The target is a putative transcriptional regulator from Bacteroidota, or possibly one domain of it.

Target sequence: MSQAELTPAEEGIMKHLWKLRRAYMKELLDDLPEPRPAKTTVATLLRRMVDKDLVGYETHGNSRQYFPKISKEAYFGRRIRGMVNQFFGGSSFEFASFLTGQAELSREELEELQRMIKDQIAETK

Starting minibinder sequence: SSPEVLAELARILERIANGEMDDASPETKRRYARALAIARRKVAEAGDGPLHQAAAEIADFAIRYLRN

All structures and effects on binding described here are inferred by computation, and none is an experimental observation.

Mutant 1 carries Leu9→Asp and Leu36→Met, and it ranks worse than the starting design, which serves as the baseline. Binder Leu9, in helix 1, lightly touches target Ala96 and Thr100, while Leu36, in helix 2, grazes target Leu99. The mutant cannot be placed reliably on the target, so its contacts are unknown. Burying a charged aspartate is plausibly more costly than exchanging leucine for methionine, but the two effects are not separated.

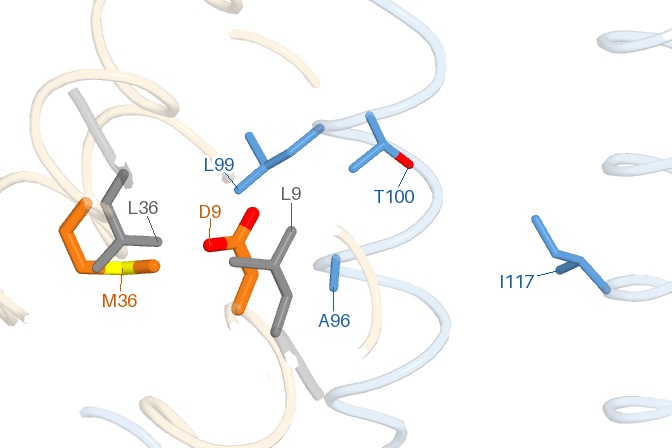
Leu9→Asp and Leu36→Met near target Ala96, Leu99 and Thr100, with old side chains gray, new ones orange and target residues blue. The close-ups each come from a single predicted structure, whose polar contacts are dashed; the text goes by what most predictions agree on, which may be fewer bonds.

Mutant 2 makes two changes in helix 1, Leu13→Gln and Ile16→Arg. The predicted effect is negative. In the baseline, Leu13 rests against target Phe95 and Ile16 against target Ile80. No dependable complex emerges for the mutant. Both mutations put polar groups where hydrocarbon meets hydrocarbon, which probably means giving up water without finding a hydrogen-bonding partner.

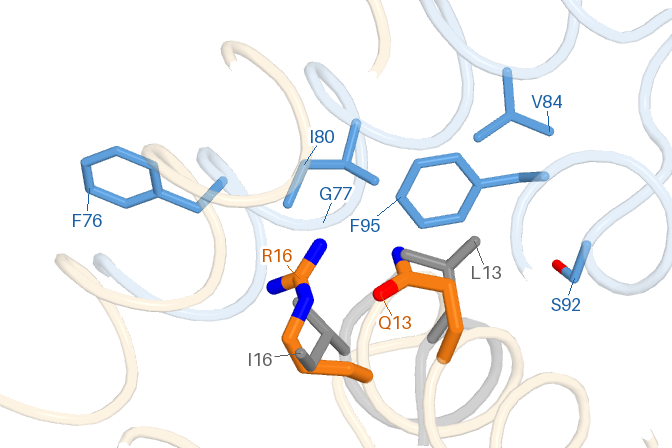
Leu13→Gln and Ile16→Arg, with target Phe76, Ile80, Val84 and Phe95.

With Val5→Met and Tyr32→Asn, mutant 3 is inferior by the score. Val5 in helix 1 sits against target Leu113 and Gln114, and Tyr32 in helix 2 both contacts and hydrogen-bonds to target Gln120. The mutant's binding position is too uncertain to interpret. Methionine may be too long for the valine's space, or asparagine too short to stand in for the ring.

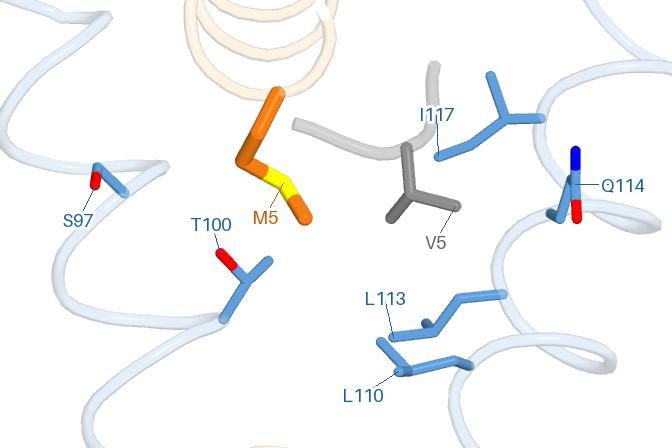
Val5→Met laid onto the baseline's pose, near target Leu113, Gln114 and Ile117.

Mutant 4 has a single mutation in helix 3, Phe61→Ile, and ranks far better. The phenylalanine lies against target Phe76, Arg79, Ile80 and Met83, and isoleucine keeps all of these except Met83. Elsewhere, binder Arg31 gains a hydrogen bond to the backbone of target Asp119 and binder Val43 reaches target Phe98, although binder Arg64 comes near the like charge of target Arg79. One reading is that the bulky ring keeps the binder from seating well, and a smaller side chain lets it settle. This mutant becomes the baseline.

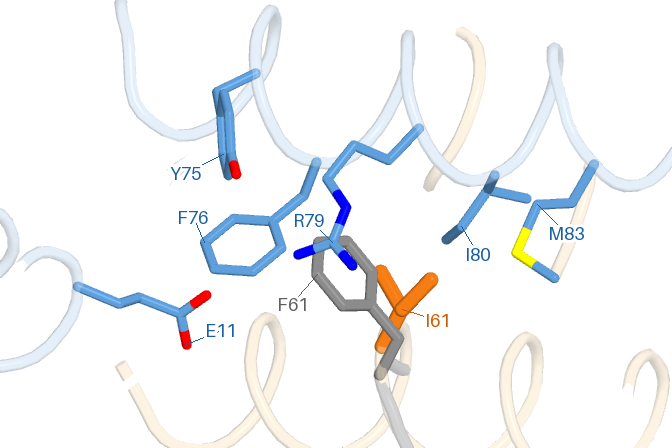
Phe61→Ile among target Phe76, Arg79, Ile80 and Met83.

Ala10→Leu and Asn68→Asp leave mutant 5 about level with the baseline. In helix 1, Leu10 keeps the alanine's contacts with target Ser92 and Phe93 and adds Ala96. At the binder's C-terminus, Asp68 forms a salt bridge with target Lys15, but the backbone hydrogen bond to target Lys72 goes. Binder Glu14 also loses its hydrogen bond to target Ser92. Gains and losses appear to cancel, and neither mutation is kept.

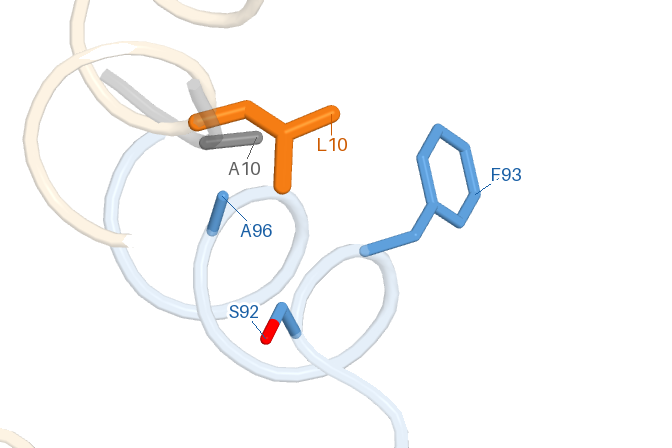
Ala10→Leu beside target Ser92, Phe93 and Ala96.

Mutant 6 combines Lys42→Tyr in helix 2 with Ile58→Leu in helix 3 and ranks worse. Tyr42 retains the lysine's packing against target Ala103, Leu105 and Glu109, but the salt bridge to Glu109 becomes a hydrogen bond. Leu58 meets target Met83, Val84, Phe88 and Phe95, as isoleucine does, and also Ile80. The contacts that binder Arg31 and Val43 acquire in mutant 4 disappear. Either the missing charge pair or the altered branching in this hydrophobic cluster could be responsible.

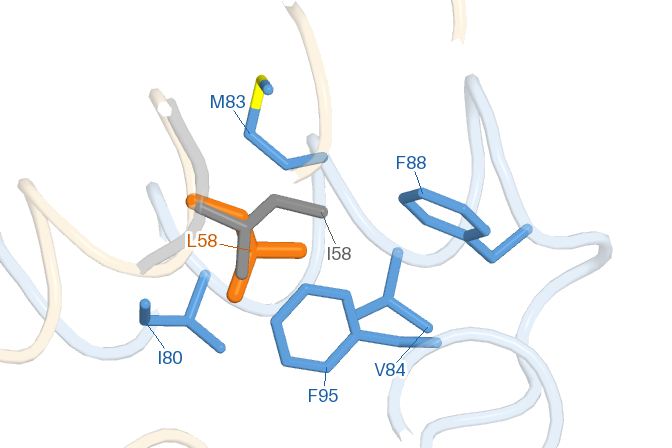
Ile58→Leu with target Ile80, Met83, Val84, Phe88 and Phe95.

For mutant 7, Gly19→Gln plus Ile61→Gln, the predicted effect is roughly neutral. Gly19, in a binder loop, hardly reaches target Glu73, whereas glutamine lies against both Glu73 and Ala74. Gln61 gives up target Phe76, hydrogen-bonds to Arg79 and contacts Ile80 and Met83. Position 61 thus seems able to accept a medium-sized polar residue, unless Gln19 is masking a loss. The baseline is unchanged.

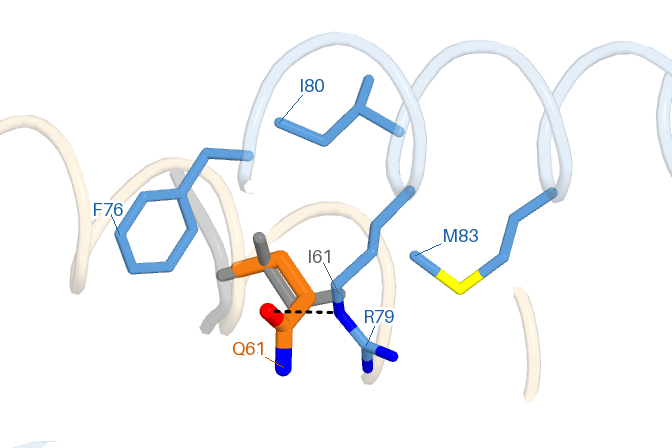
Ile61→Gln next to target Phe76, Arg79, Ile80 and Met83.

Mutant 8 pairs Ile61→Ser with Tyr65→Trp in helix 3 and is far inferior by the score. In the baseline, Ile61 covers target Phe76, Arg79 and Ile80, and Tyr65, one turn along, covers target Lys72, Glu73 and Phe76. The mutant yields no trustworthy bound arrangement. Serine may leave a gap and tryptophan may crowd its neighbours, so packing around target Phe76 could suffer from either side.

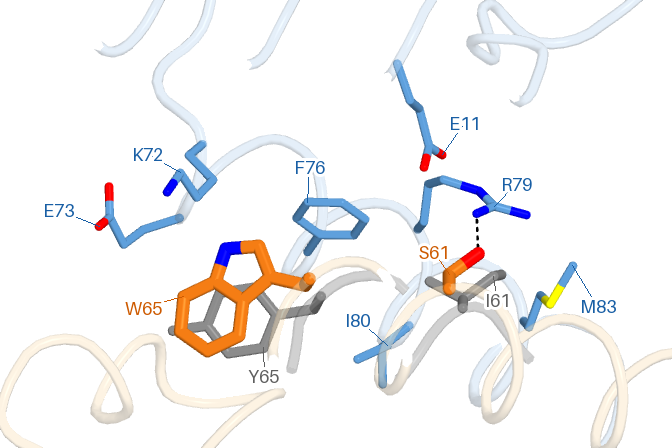
Ile61→Ser and Tyr65→Trp, with target Lys72, Glu73, Phe76 and Ile80.

His52→Trp and Arg64→Lys, both in helix 3, give mutant 9 a negative predicted effect. Trp52 stays against target Phe98 and touches Gln102, but lacks the histidine's hydrogen bond to that glutamine. Lys64 preserves the salt bridge to target Glu11, contacts Phe76 and is no longer close to the charge of Arg79. Since the lysine looks benign, suspicion falls on the tryptophan, though it is not tested alone. Binder Arg31 also loses its hydrogen bond to target Asp119, and binder Val43 its contact with target Phe98.

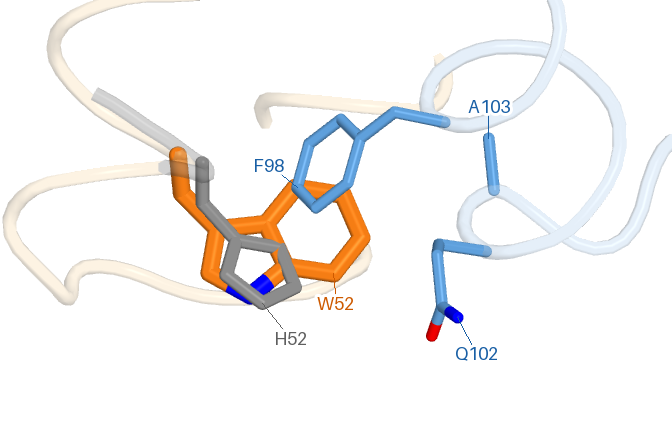
His52→Trp near target Phe98, Gln102 and Ala103.

Mutant 10, with Arg31→Ala and Ala54→Asp, ranks far worse. From helix 2, Arg31 lies along target Met116 and Asp119, hydrogen-bonds to the Asp119 backbone and forms a salt bridge with Glu123. Alanine only brushes target Met116 and Gln120. In helix 3, Asp54 puts a carboxylate against target Phe87 in place of a methyl group, and binder Leu51 loses contact with that ring. Removing a polar anchor and pressing a charge onto an aromatic surface may both contribute.

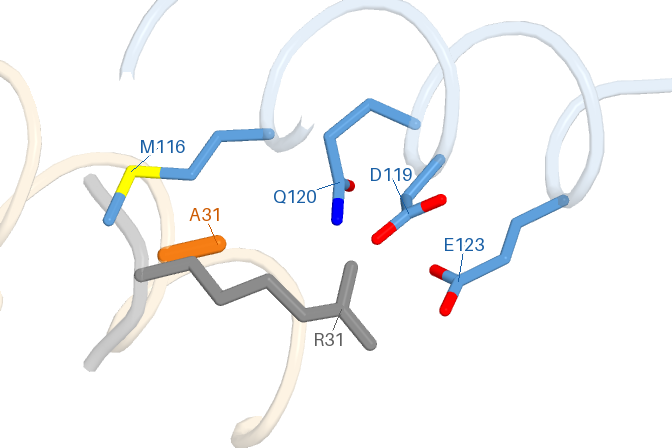
Arg31→Ala opposite target Met116, Asp119, Gln120 and Glu123.

Mutant 11 introduces Ala17→Lys in helix 1 and Ala35→Leu in helix 2, and it is superior by the score. Both alanines make only marginal contact. Lys17 extends along target Ile80 and Arg81, with a backbone hydrogen bond to Arg81 and further hydrogen bonds to Ser92 and the Gly90 backbone. Leu35 nestles against target Leu113 and Ile117. Both longer side chains appear to fill unused space, though their shares of the gain are unknown. The two mutations enter the baseline.

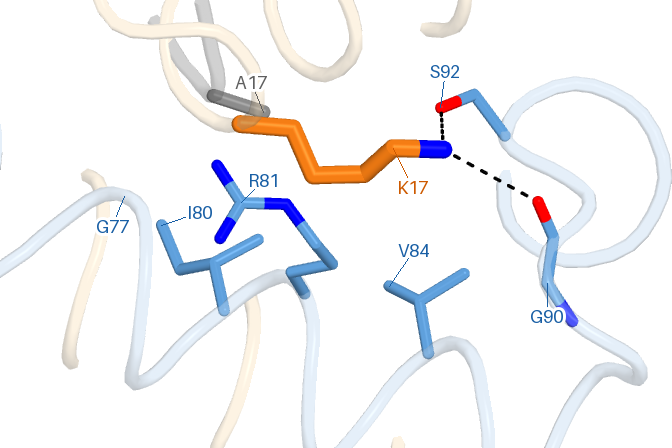
Ala17→Lys with target Ile80, Arg81, Gly90 and Ser92.

In mutant 12 the only mutation is Ile16→Thr, and the predicted effect is negative. This helix 1 position touches target Ile80 both before and after, so the contacts alone do not explain the result. Threonine is branched like isoleucine but is smaller and carries a hydroxyl, which suggests that the amount of nonpolar surface matters here.

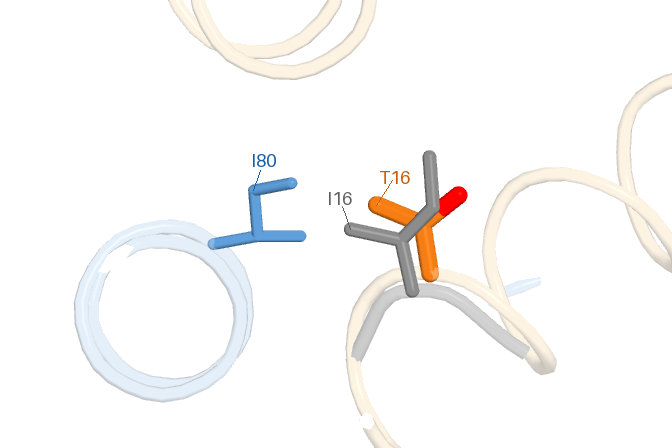
Ile16→Thr against target Ile80.

Leu13→Ile and Ala39→Leu make up mutant 13, which ranks better. Ile13 keeps target Ser92 and Phe95 while letting go of Ile80. In helix 2, Ala39 reaches only target Leu99, whereas leucine spans Leu99, Leu105 and Leu113. Binder Leu9 also gains packing against target Ala96 and Leu99. Fuller coverage of the target's leucine cluster is the likelier cause, but no mutant isolates it. Both mutations are carried forward.

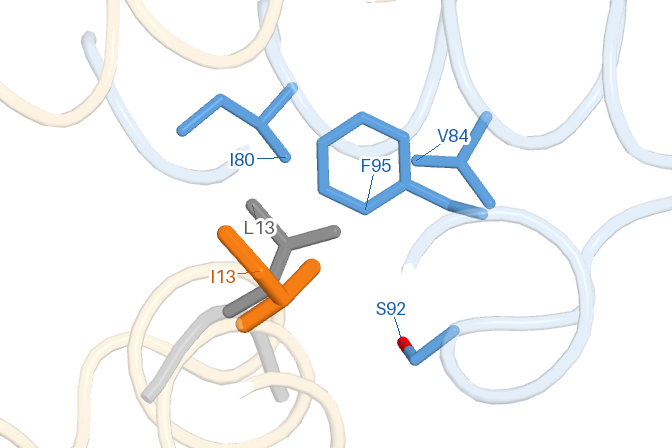
Leu13→Ile among target Ile80, Val84, Ser92 and Phe95.

Mutant 14 carries Lys17→Asp and Leu51→Gly and is inferior to the baseline by the score. Asp17 forms a salt bridge with target Arg81, but the lysine's packing and hydrogen bonds are gone. In helix 3, Leu51 fits against target Phe87, Phe88 and Phe98, while glycine scarcely meets the latter two and generally destabilizes helices. The new charge pair apparently cannot make up for the combined losses.

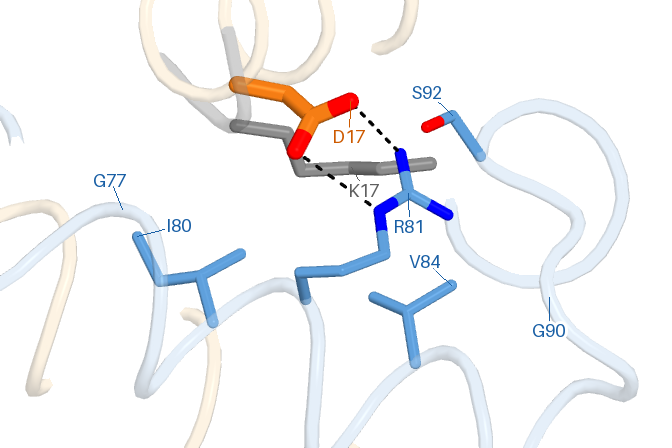
Lys17→Asp near target Ile80, Arg81, Gly90 and Ser92.

For Leu9→Val with Asp22→Lys, mutant 15, the predicted effect is positive. Position 9 keeps target Ala96 and trades Leu99 for Phe95. In the loop after helix 1, Lys22 still touches target Glu73, without the like-charge pairing of the aspartate, although no salt bridge appears. Binder Glu4 gains a hydrogen bond to target Gln114, while binder Lys17 loses the one to target Gly90. Relief of repulsion, a better fit for valine, or both may account for the gain. This mutant is adopted as the baseline.

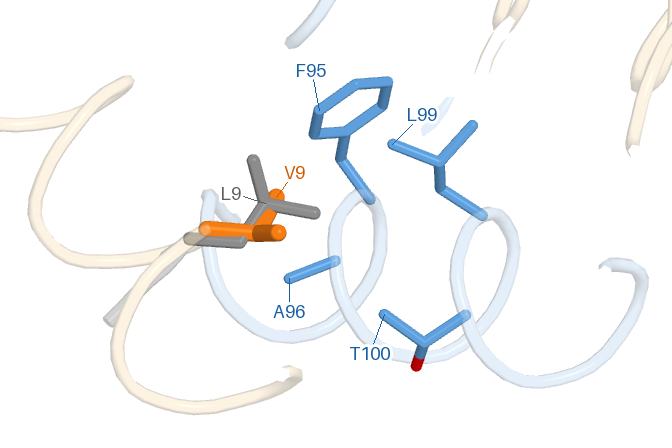
Leu9→Val beside target Phe95, Ala96, Leu99 and Thr100.

Mutant 16, Val9→Asn with Tyr32→Phe, ranks worse. Asn9 holds on to target Ala96 but loses Phe95, while Phe32 lies against target Gln120 just as the tyrosine does. Binder Asn18 also loses a hydrogen bond to target Arg81. The polar amide at position 9 is the more probable culprit, in line with the aspartate of mutant 1, though each comes with a second mutation.

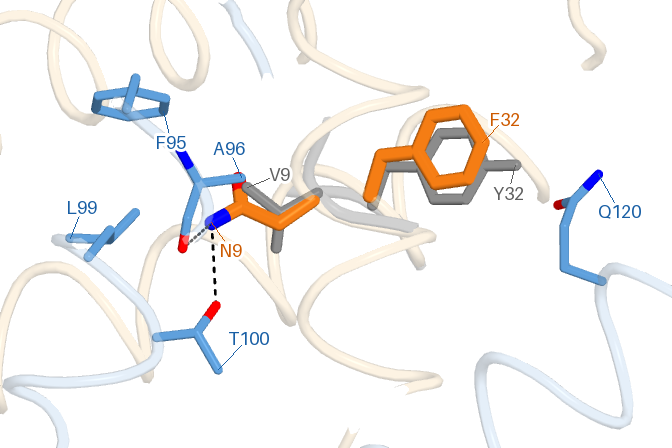
Val9→Asn and Tyr32→Phe, with target Phe95, Ala96 and Gln120.

With Ile13→Val and Leu51→Tyr, mutant 17 is about equal to the baseline by the score. Val13 maintains the contacts with target Ser92 and Phe95, and Tyr51 those with target Phe87, Phe88 and Phe98. Both sites seem to tolerate a change of size as long as nonpolar packing survives. Neither mutation is retained.

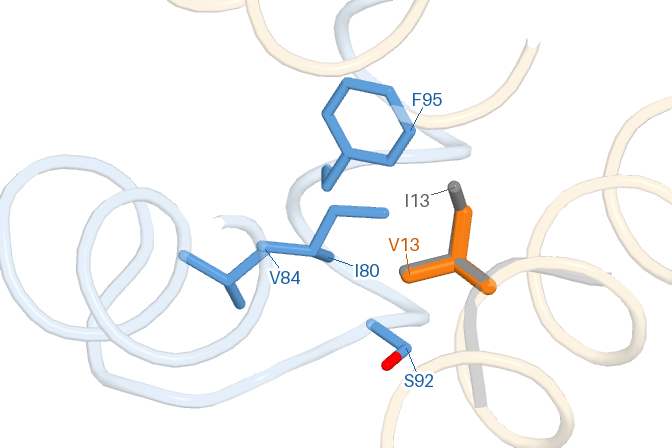
Ile13→Val with target Ile80, Val84, Ser92 and Phe95.

The best design overall is mutant 15, which ranks far better than the start and has a confidently predicted interface. It carries Leu9→Val, Leu13→Ile, Ala17→Lys, Asp22→Lys, Ala35→Leu, Ala39→Leu and Phe61→Ile.

Final sequence: SSPEVLAEVARIIERIKNGEMKDASPETKRRYARLLAILRRKVAEAGDGPLHQAAAEIADIAIRYLRN

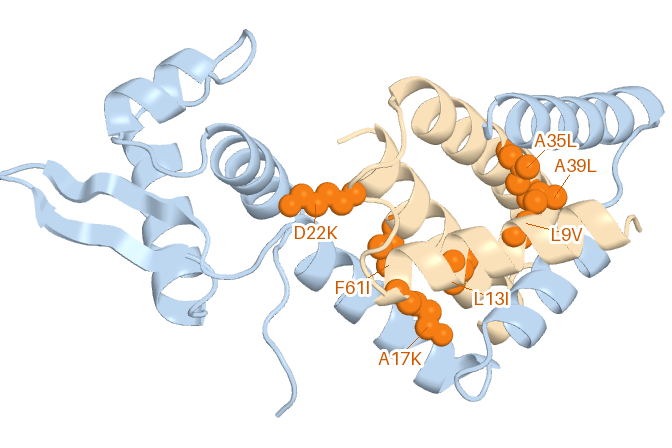
The whole final complex, with the target pale blue, the binder pale orange and side chains that differ from the start as orange spheres.

Against this target, the predictions favor a broad nonpolar face built from all three binder helices. On helix 1, that means aliphatic residues at 9 and 13 for target Phe95, and isoleucine at 16 for target Ile80. On helix 2, leucines at 35 and 39 cover target Leu99, Leu105, Leu113 and Ile117. On helix 3, leucine or tyrosine at 51, alanine at 54 and isoleucine at 58 meet the aromatic patch around target Phe87 and Phe88. The clearest single preference is for isoleucine over phenylalanine at 61, which shares target Phe76 with binder Tyr65.

Around this face, the favored designs use long, positive side chains: Lys17 reaching target Ser92, Lys22 beside target Glu73, Arg31 paired with target Glu123, and Lys42 with target Glu109. They also keep His52 hydrogen-bonded to target Gln102. The predictions disfavor polar or charged residues at binder positions 9, 13 and 16, aspartate at 54, very small residues at 31, 51 and 61, and tryptophan at 52 or 65. Apart from the isolated comparisons at 16 and 61, these preferences rest on paired mutations and are correspondingly less certain.